# Mutating a minibinder against a Streptomyces DUF2283 protein

The target is a DUF2283 domain-containing protein from Streptomyces.

Target sequence: MHIEYDHDNDVAYVSLVAQIADGAAGRQFTLETPGGADLNLDFDEAGRLLGFEVIGARAGLPEEVLRQASRTDG

Starting binder sequence: SPRIEAMLAQGLNGEYRLLPEPETARLRFPGEPPVIFRREGDRYFLTDEEGNRAEVPEELAERLARNIRYSRRRLQ

Predicted starting complex, target first:
């Protein structure tokens, strides 16, 4: 499990697996968090969660989580 | 379409699959038939398989279009 954070765009990605192969995330689900961020869930074709994206990450994730993330800067 | 308008009232809560066109995705709300989210000029619409459609309110459309753009960048 690892977290990547794009500070400039305020977008984080939480990967539950070491690597998501190209095309492996064929099913997606989106929802709005209570804090106003968008949460985009990525599933494989069998419906298993691979990871998720948090758009508006400062509103959607605790600061300590973002601080632990790997920075991608864009 | 009253059915599509009811889907819009649910906001962003739904399954989607990216389509090849920019800012375009197929959406599926629980218990509902699929609809296509697509840009037409400066406005966005949901259209079902029978051609029924409704305009997506600007705020929701901009959020969904943004979410599609970020998903596309990450998954490519």
């Amino acid at each position: 499990m690892h977290i990547e954070y794009d500070h400039d765009n305020d977008v984080a990605y939480v990967s539950l697996v070491a690597q998501i192969a190209d095309g492996a995330a064929g099913r997606q689900f989106t929802l709005e968090t209570p804090g106003g961020a968008d949460l985009n869930l990525d599933f494989d074709e069998a419906g298993r969660l691979l990871g998720f994206e948090v758009i508006g990450a400062r509103a959607g994730l605790p600061e300590e989580v973002l601080r632990q993330a790997s920075r991608t800067d864009g | 379409s009253p059915r599509i308008e009811a889907m819009l009232a649910q906001g962003l809560n739904g399954e989607y699959r990216l389509l090849p066109e920019p800012e375009t995705a197929r959406l599926r709300f629980p218990g509902e038939p699929p609809v296509i989210f697509r840009r037409e000029g400066d406005r966005y619409f949901l259209t079902d398989e029978e051609g029924n459609r409704a305009e997506v309110p600007e705020e929701l459309a901009e959020r969904l279009a943004r979410n599609i753009r970020y998903s596309r960048r990450r998954l490519q």

Every structure and binding effect described here is computed rather than measured.

## S71Y

Q: The starting binder has no reliable placement on the target, so its contacts are unknown. What happens when its small Ser71, in helix 2, becomes a bulky tyrosine?

A: The mutant is less likely to bind, by the model, and is dropped. Its placement is also uncertain, leaving no contacts to explain why.

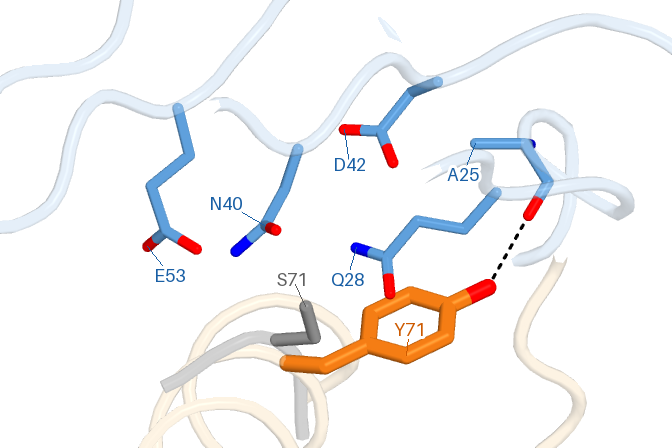
S71Y near target Gln28, Asn40 and Asp42, with the old side chain gray, the new one orange and target residues blue. The close-ups each come from a single predicted structure, whose polar contacts are dashed; a bond that most other predictions lack is treated as absent in the text.

## L18I and R63Q

Q: Suppose binder Leu18, in strand 1, becomes isoleucine, while Arg63, in helix 2, becomes neutral glutamine. How does the pair fare?

A: Predicted binding is weaker, so the parent sequence stays. With no dependable structure, the two effects cannot be separated.

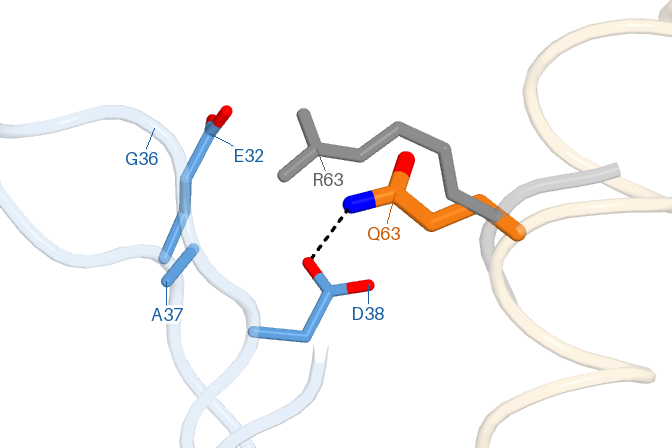
R63Q beside target Glu32, Gly36 and Asp38.

## N13R and Y16W

Q: In the binder's strand 1, Asn13 becomes a charged arginine and Tyr16 a larger tryptophan. What follows?

A: Predicted binding is about the same, and neither mutation is kept. The model still cannot place the binder with confidence.

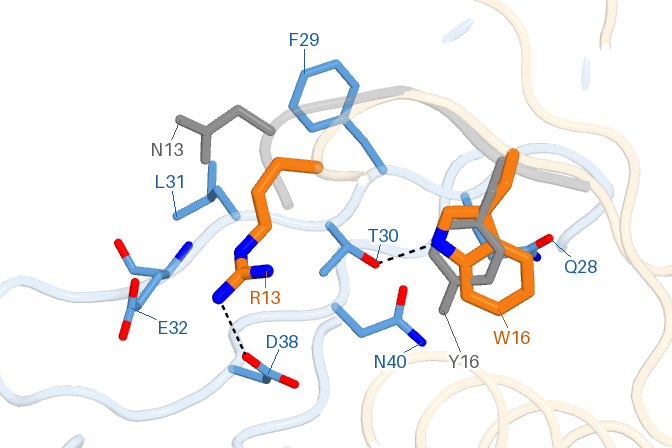
Y16W and N13R with target Gln28 through Glu32.

## Y16K and E23D

Q: What if binder Tyr16 becomes lysine instead, and loop residue Glu23 shortens to aspartate?

A: Predicted binding is stronger, and this mutant becomes the parent sequence. A defined complex emerges, in which binder Lys16 pairs its backbone with target Gln28, rests against it, and hydrogen-bonds to Gln28, Thr30 and Asn40. Binder Asp23 makes no lasting contact, so lysine seems the likelier contributor, though the two change together.

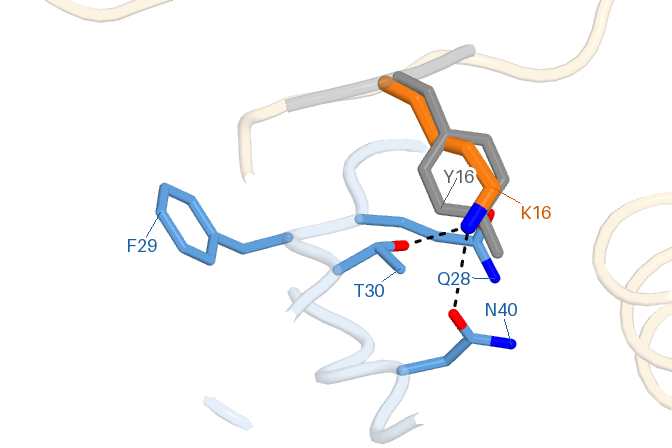
Y16K with target Gln28, Thr30 and Asn40.

## K16L

Q: Binder Lys16 hydrogen-bonds to target Gln28, Thr30 and Asn40. How does hydrophobic leucine compare?

A: It is predicted to destabilize the complex, so lysine stays. Leucine keeps the backbone pairing and leans on target Thr30, but the side-chain hydrogen bonds vanish. This polar patch probably favors a long, flexible hydrogen-bond donor.

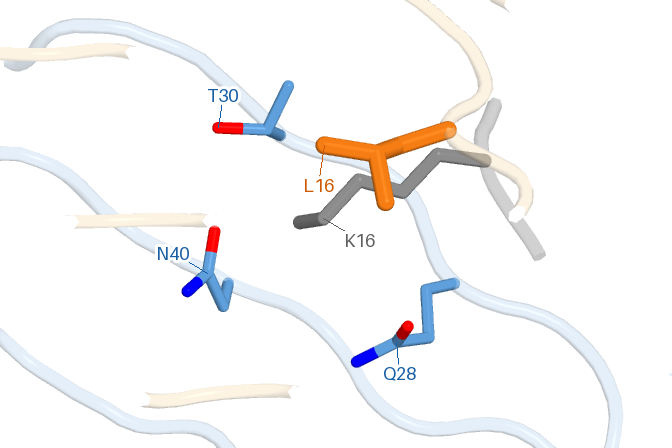
K16L with target Gln28, Thr30 and Asn40.

## N67R

Q: Binder Asn67, in helix 2, hydrogen-bonds to target Asn40 and touches Ile55. What does a longer, charged arginine do?

A: Predicted binding is essentially unchanged, and asparagine remains. Arginine adds a salt bridge to target Asp38, a hydrogen bond to Thr30 and contact with Leu31, while binder Lys16 loses its own hydrogen bond to target Thr30. Gains and losses may cancel.

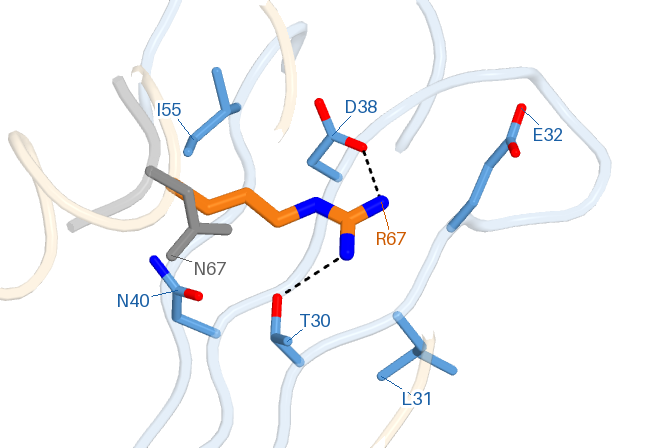
N67R among target Thr30, Leu31, Asp38, Asn40 and Ile55.

## K16N and R73M

Q: Binder Lys16, on the polar patch around target Gln28, becomes asparagine. Binder Arg73, grazing target Asn9 from helix 2, becomes methionine. What is the effect?

A: By the model, this mutant is less likely to bind, and it is set aside. Its position on the target becomes uncertain. Asparagine may be too short to replace lysine, but methionine could share the blame.

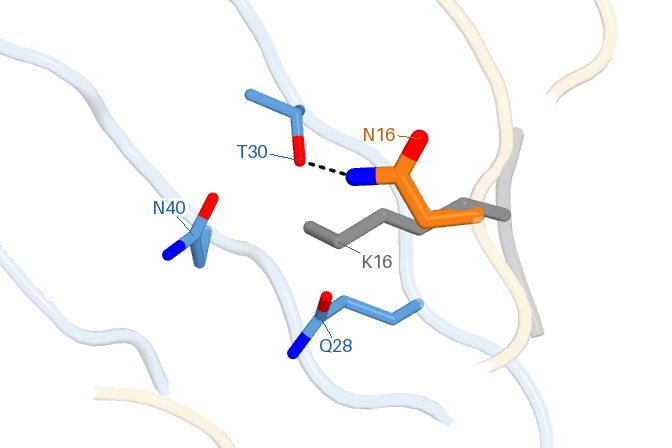
K16N with target Gln28, Thr30 and Asn40.

## R66Y

Q: Binder Arg66, in helix 2, only brushes target Asp38 and Ile55. What comes of a tyrosine here?

A: Predicted binding weakens, so arginine stays. The binder again lacks a reliable placement. Such light contacts hardly explain this, although positive charge may be useful near an acidic surface.

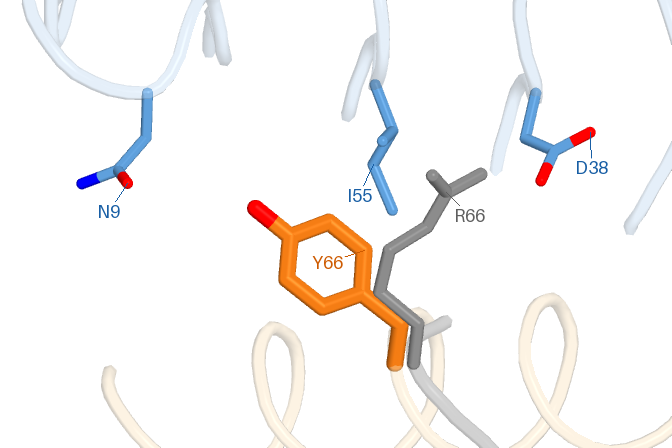
R66Y near target Asn9, Asp38 and Ile55.

## F29Y

Q: The binder's Phe29 sits in a loop with no consistent target contact. What does adding a hydroxyl do?

A: The mutation is predicted to stabilize the complex and joins the parent sequence. Tyrosine makes no consistent contact either. Elsewhere, binder Asn67 gains a hydrogen bond to target Asp38, and binder Ser71 loses one to target Asn40. The effect may be indirect, as the contacts do not explain it.

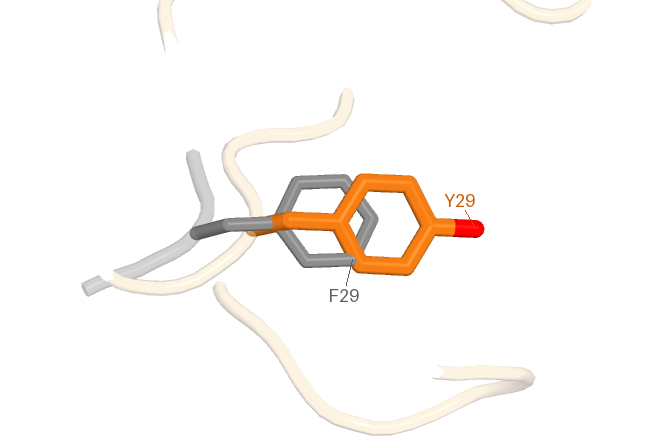
F29Y, with no target residue close enough to draw.

## R63E

Q: Binder Arg63 forms salt bridges with target Glu32 and Asp38 and hydrogen-bonds to the backbone of target Gly36. What if its charge is reversed?

A: Predicted binding is far weaker, and the mutant is discarded. No trustworthy arrangement remains, plausibly because glutamate repels the carboxylates that arginine attracts.

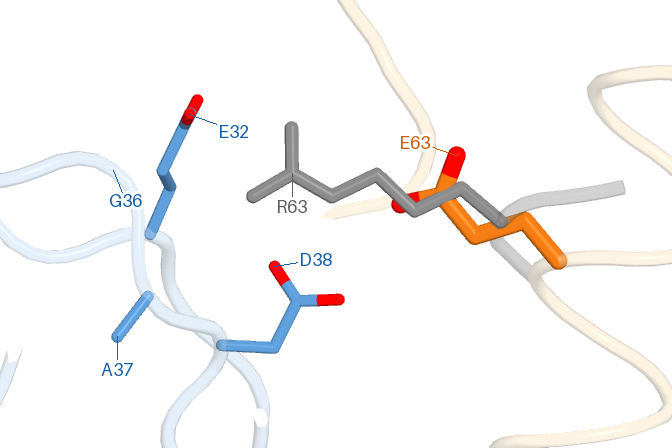
R63E facing target Glu32, Gly36 and Asp38.

## G14I

Q: Binder Gly14, in strand 1, pairs backbone to backbone with target Thr30. How does isoleucine fare there?

A: The mutant is more likely to bind, by the model, and becomes the parent sequence. Isoleucine keeps the pairing and adds no contact itself. Binder Leu12 gains packing and a backbone hydrogen bond with target Leu31, while binder Asn13 releases target Leu31 and Glu32. Replacing flexible glycine probably steadies the strand.

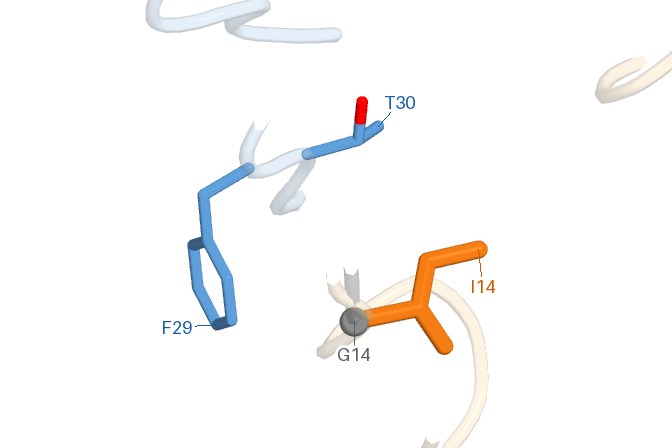
G14I beside target Phe29 and Thr30.

## R74M and L75K

Q: In helix 2, binder Arg74 forms a salt bridge with target Glu4 and touches Tyr13, while binder Leu75 lies against target Ala25 and Asp42. What if they become methionine and lysine, respectively?

A: The pair is predicted to destabilize the complex and is not kept. Methionine touches target Tyr13 and Glu53, and lysine bonds to the target's Ala25 backbone and forms a salt bridge with Asp42. These gains may not repay the lost Glu4 bridge and leucine packing, though neither mutation is tested alone.

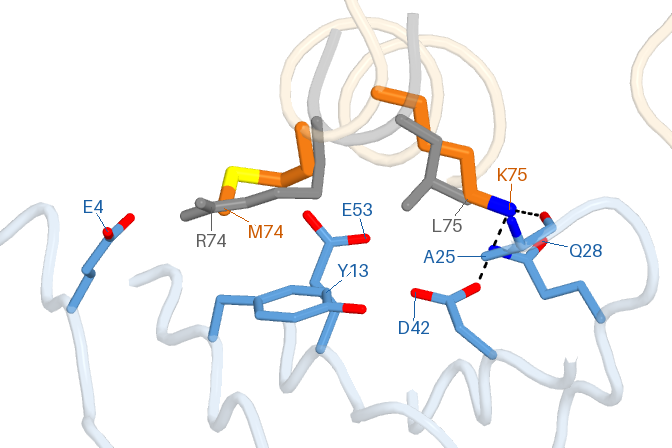
R74M and L75K with target Glu4, Tyr13, Ala25, Asp42 and Glu53.

## R63L and L75H

Q: Binder Arg63, bridging target Glu32 and Asp38, becomes leucine. Binder Leu75, against target Ala25 and Asp42, becomes histidine. Which way does the prediction go?

A: The model finds binding far less likely, so the parent sequence stands. The mutant has no well-defined placement. Losing arginine's salt bridges is a plausible cause, but histidine may contribute.

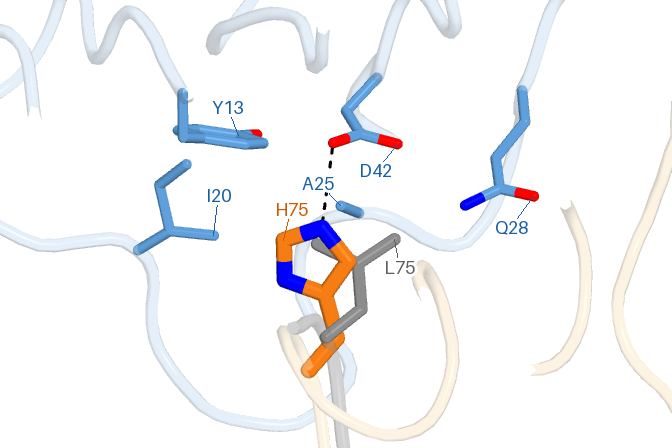
L75H near target Ala25, Gln28 and Asp42.

## I14F and R17E

Q: Binder Ile14 pairs with the backbone of target Thr30. Along the same strand, binder Arg17 bonds to the target's Gly26 backbone and bridges to its Glu45, but sits near positively charged target Arg27. What do phenylalanine at 14 and glutamate at 17 bring?

A: Predicted binding is stronger, and both enter the parent sequence. Phenylalanine keeps the pairing and lays its ring against target Thr30, while glutamate has no persistent contact. Binder Asn13 now pairs with target Thr30, binder Leu12 loses its pairing with target Leu31, and the hydrogen bond to target Asn40 passes from binder Lys16 to Ser71. Added packing, relief of repulsion or both could be responsible.

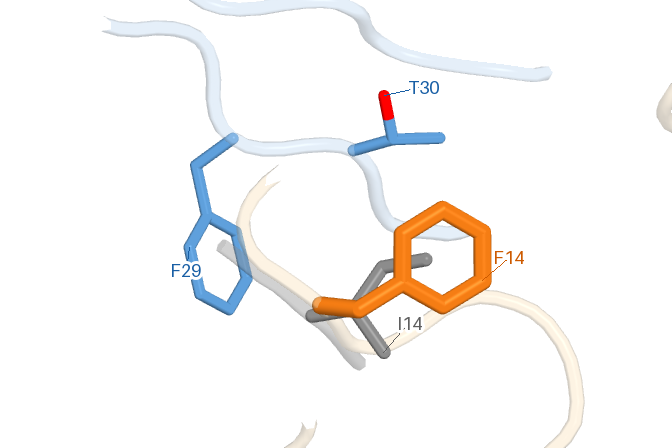
I14F beside target Phe29 and Thr30.

## L12I

Q: Binder Leu12, in a loop, nestles against target Thr30, Leu31, Glu32 and Asp38. How does its isomer compare?

A: Isoleucine gives weaker predicted binding, so leucine remains. It gains a backbone hydrogen bond with target Glu32 but no longer reaches Asp38. Binder Asn13 and Ser71 also lose their bonds to target Thr30 and Asn40, respectively. Branching closer to the backbone may shift the neighboring strand.

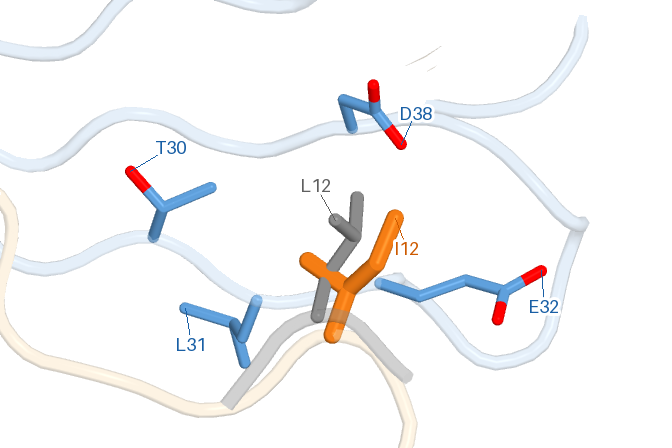
L12I with target Thr30, Leu31, Glu32 and Asp38.

## R63A

Q: Binder Arg63 still engages target Glu32, Gly36 and Asp38. What happens when it is trimmed to alanine?

A: The mutation is predicted to destabilize the complex and is left out. Alanine only skims target Asp38, which also loses its hydrogen bond from binder Asn67. The missing salt bridges are the likely cause, consistent with every other replacement tried here.

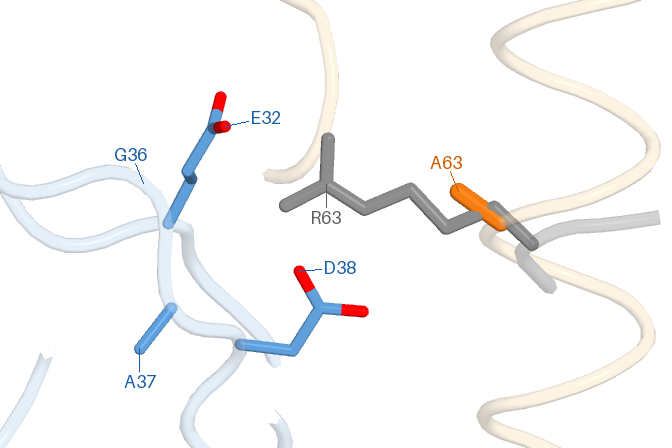
R63A facing target Glu32, Gly36 and Asp38.

## The resulting design

The best design carries G14F, Y16K, R17E, E23D and F29Y. Its predicted binding is far stronger than the starting binder's, and its interface is modelled with confidence.

Final binder sequence: SPRIEAMLAQGLNFEKELLPEPDTARLRYPGEPPVIFRREGDRYFLTDEEGNRAEVPEELAERLARNIRYSRRRLQ

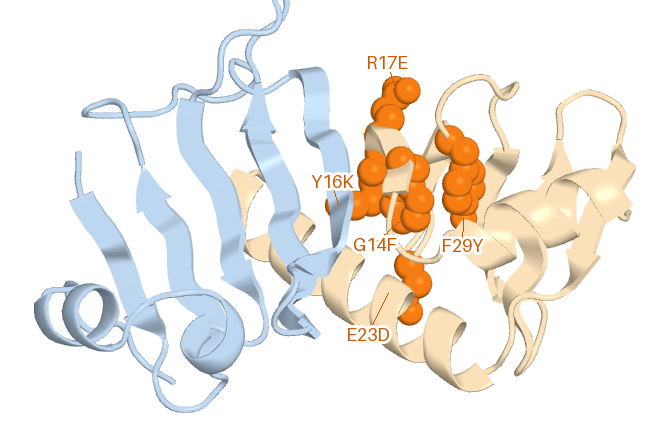
The final complex, with the target pale blue, the binder pale orange and the changed side chains as orange spheres.

## What this target wants

The predictions favor a binder strand whose residues 13, 14 and 16 pair with the backbone of target Thr30 and Gln28. On the binder, they favor leucine at 12, a substantial hydrophobic residue over glycine at 14, and lysine's long hydrogen-bond donor at 16. Binder Glu15 complements target Arg27, near which positive charge may be unwelcome.

Along helix 2, the predictions favor positive side chains facing the target's acids: binder Arg63 meets target Glu32 and Asp38, Arg73 meets target Asp6, and Arg74 meets target Glu4. Binder Asn67 and Ser71 supply hydrogen bonds, and Tyr70, never varied, covers target Val11 and Ile55.

Above all, the predictions argue against removing or reversing the charge at binder position 63. They also disfavor isoleucine at 12, leucine at 16, tyrosine at 66 or 71, and methionine at 74 combined with lysine at 75.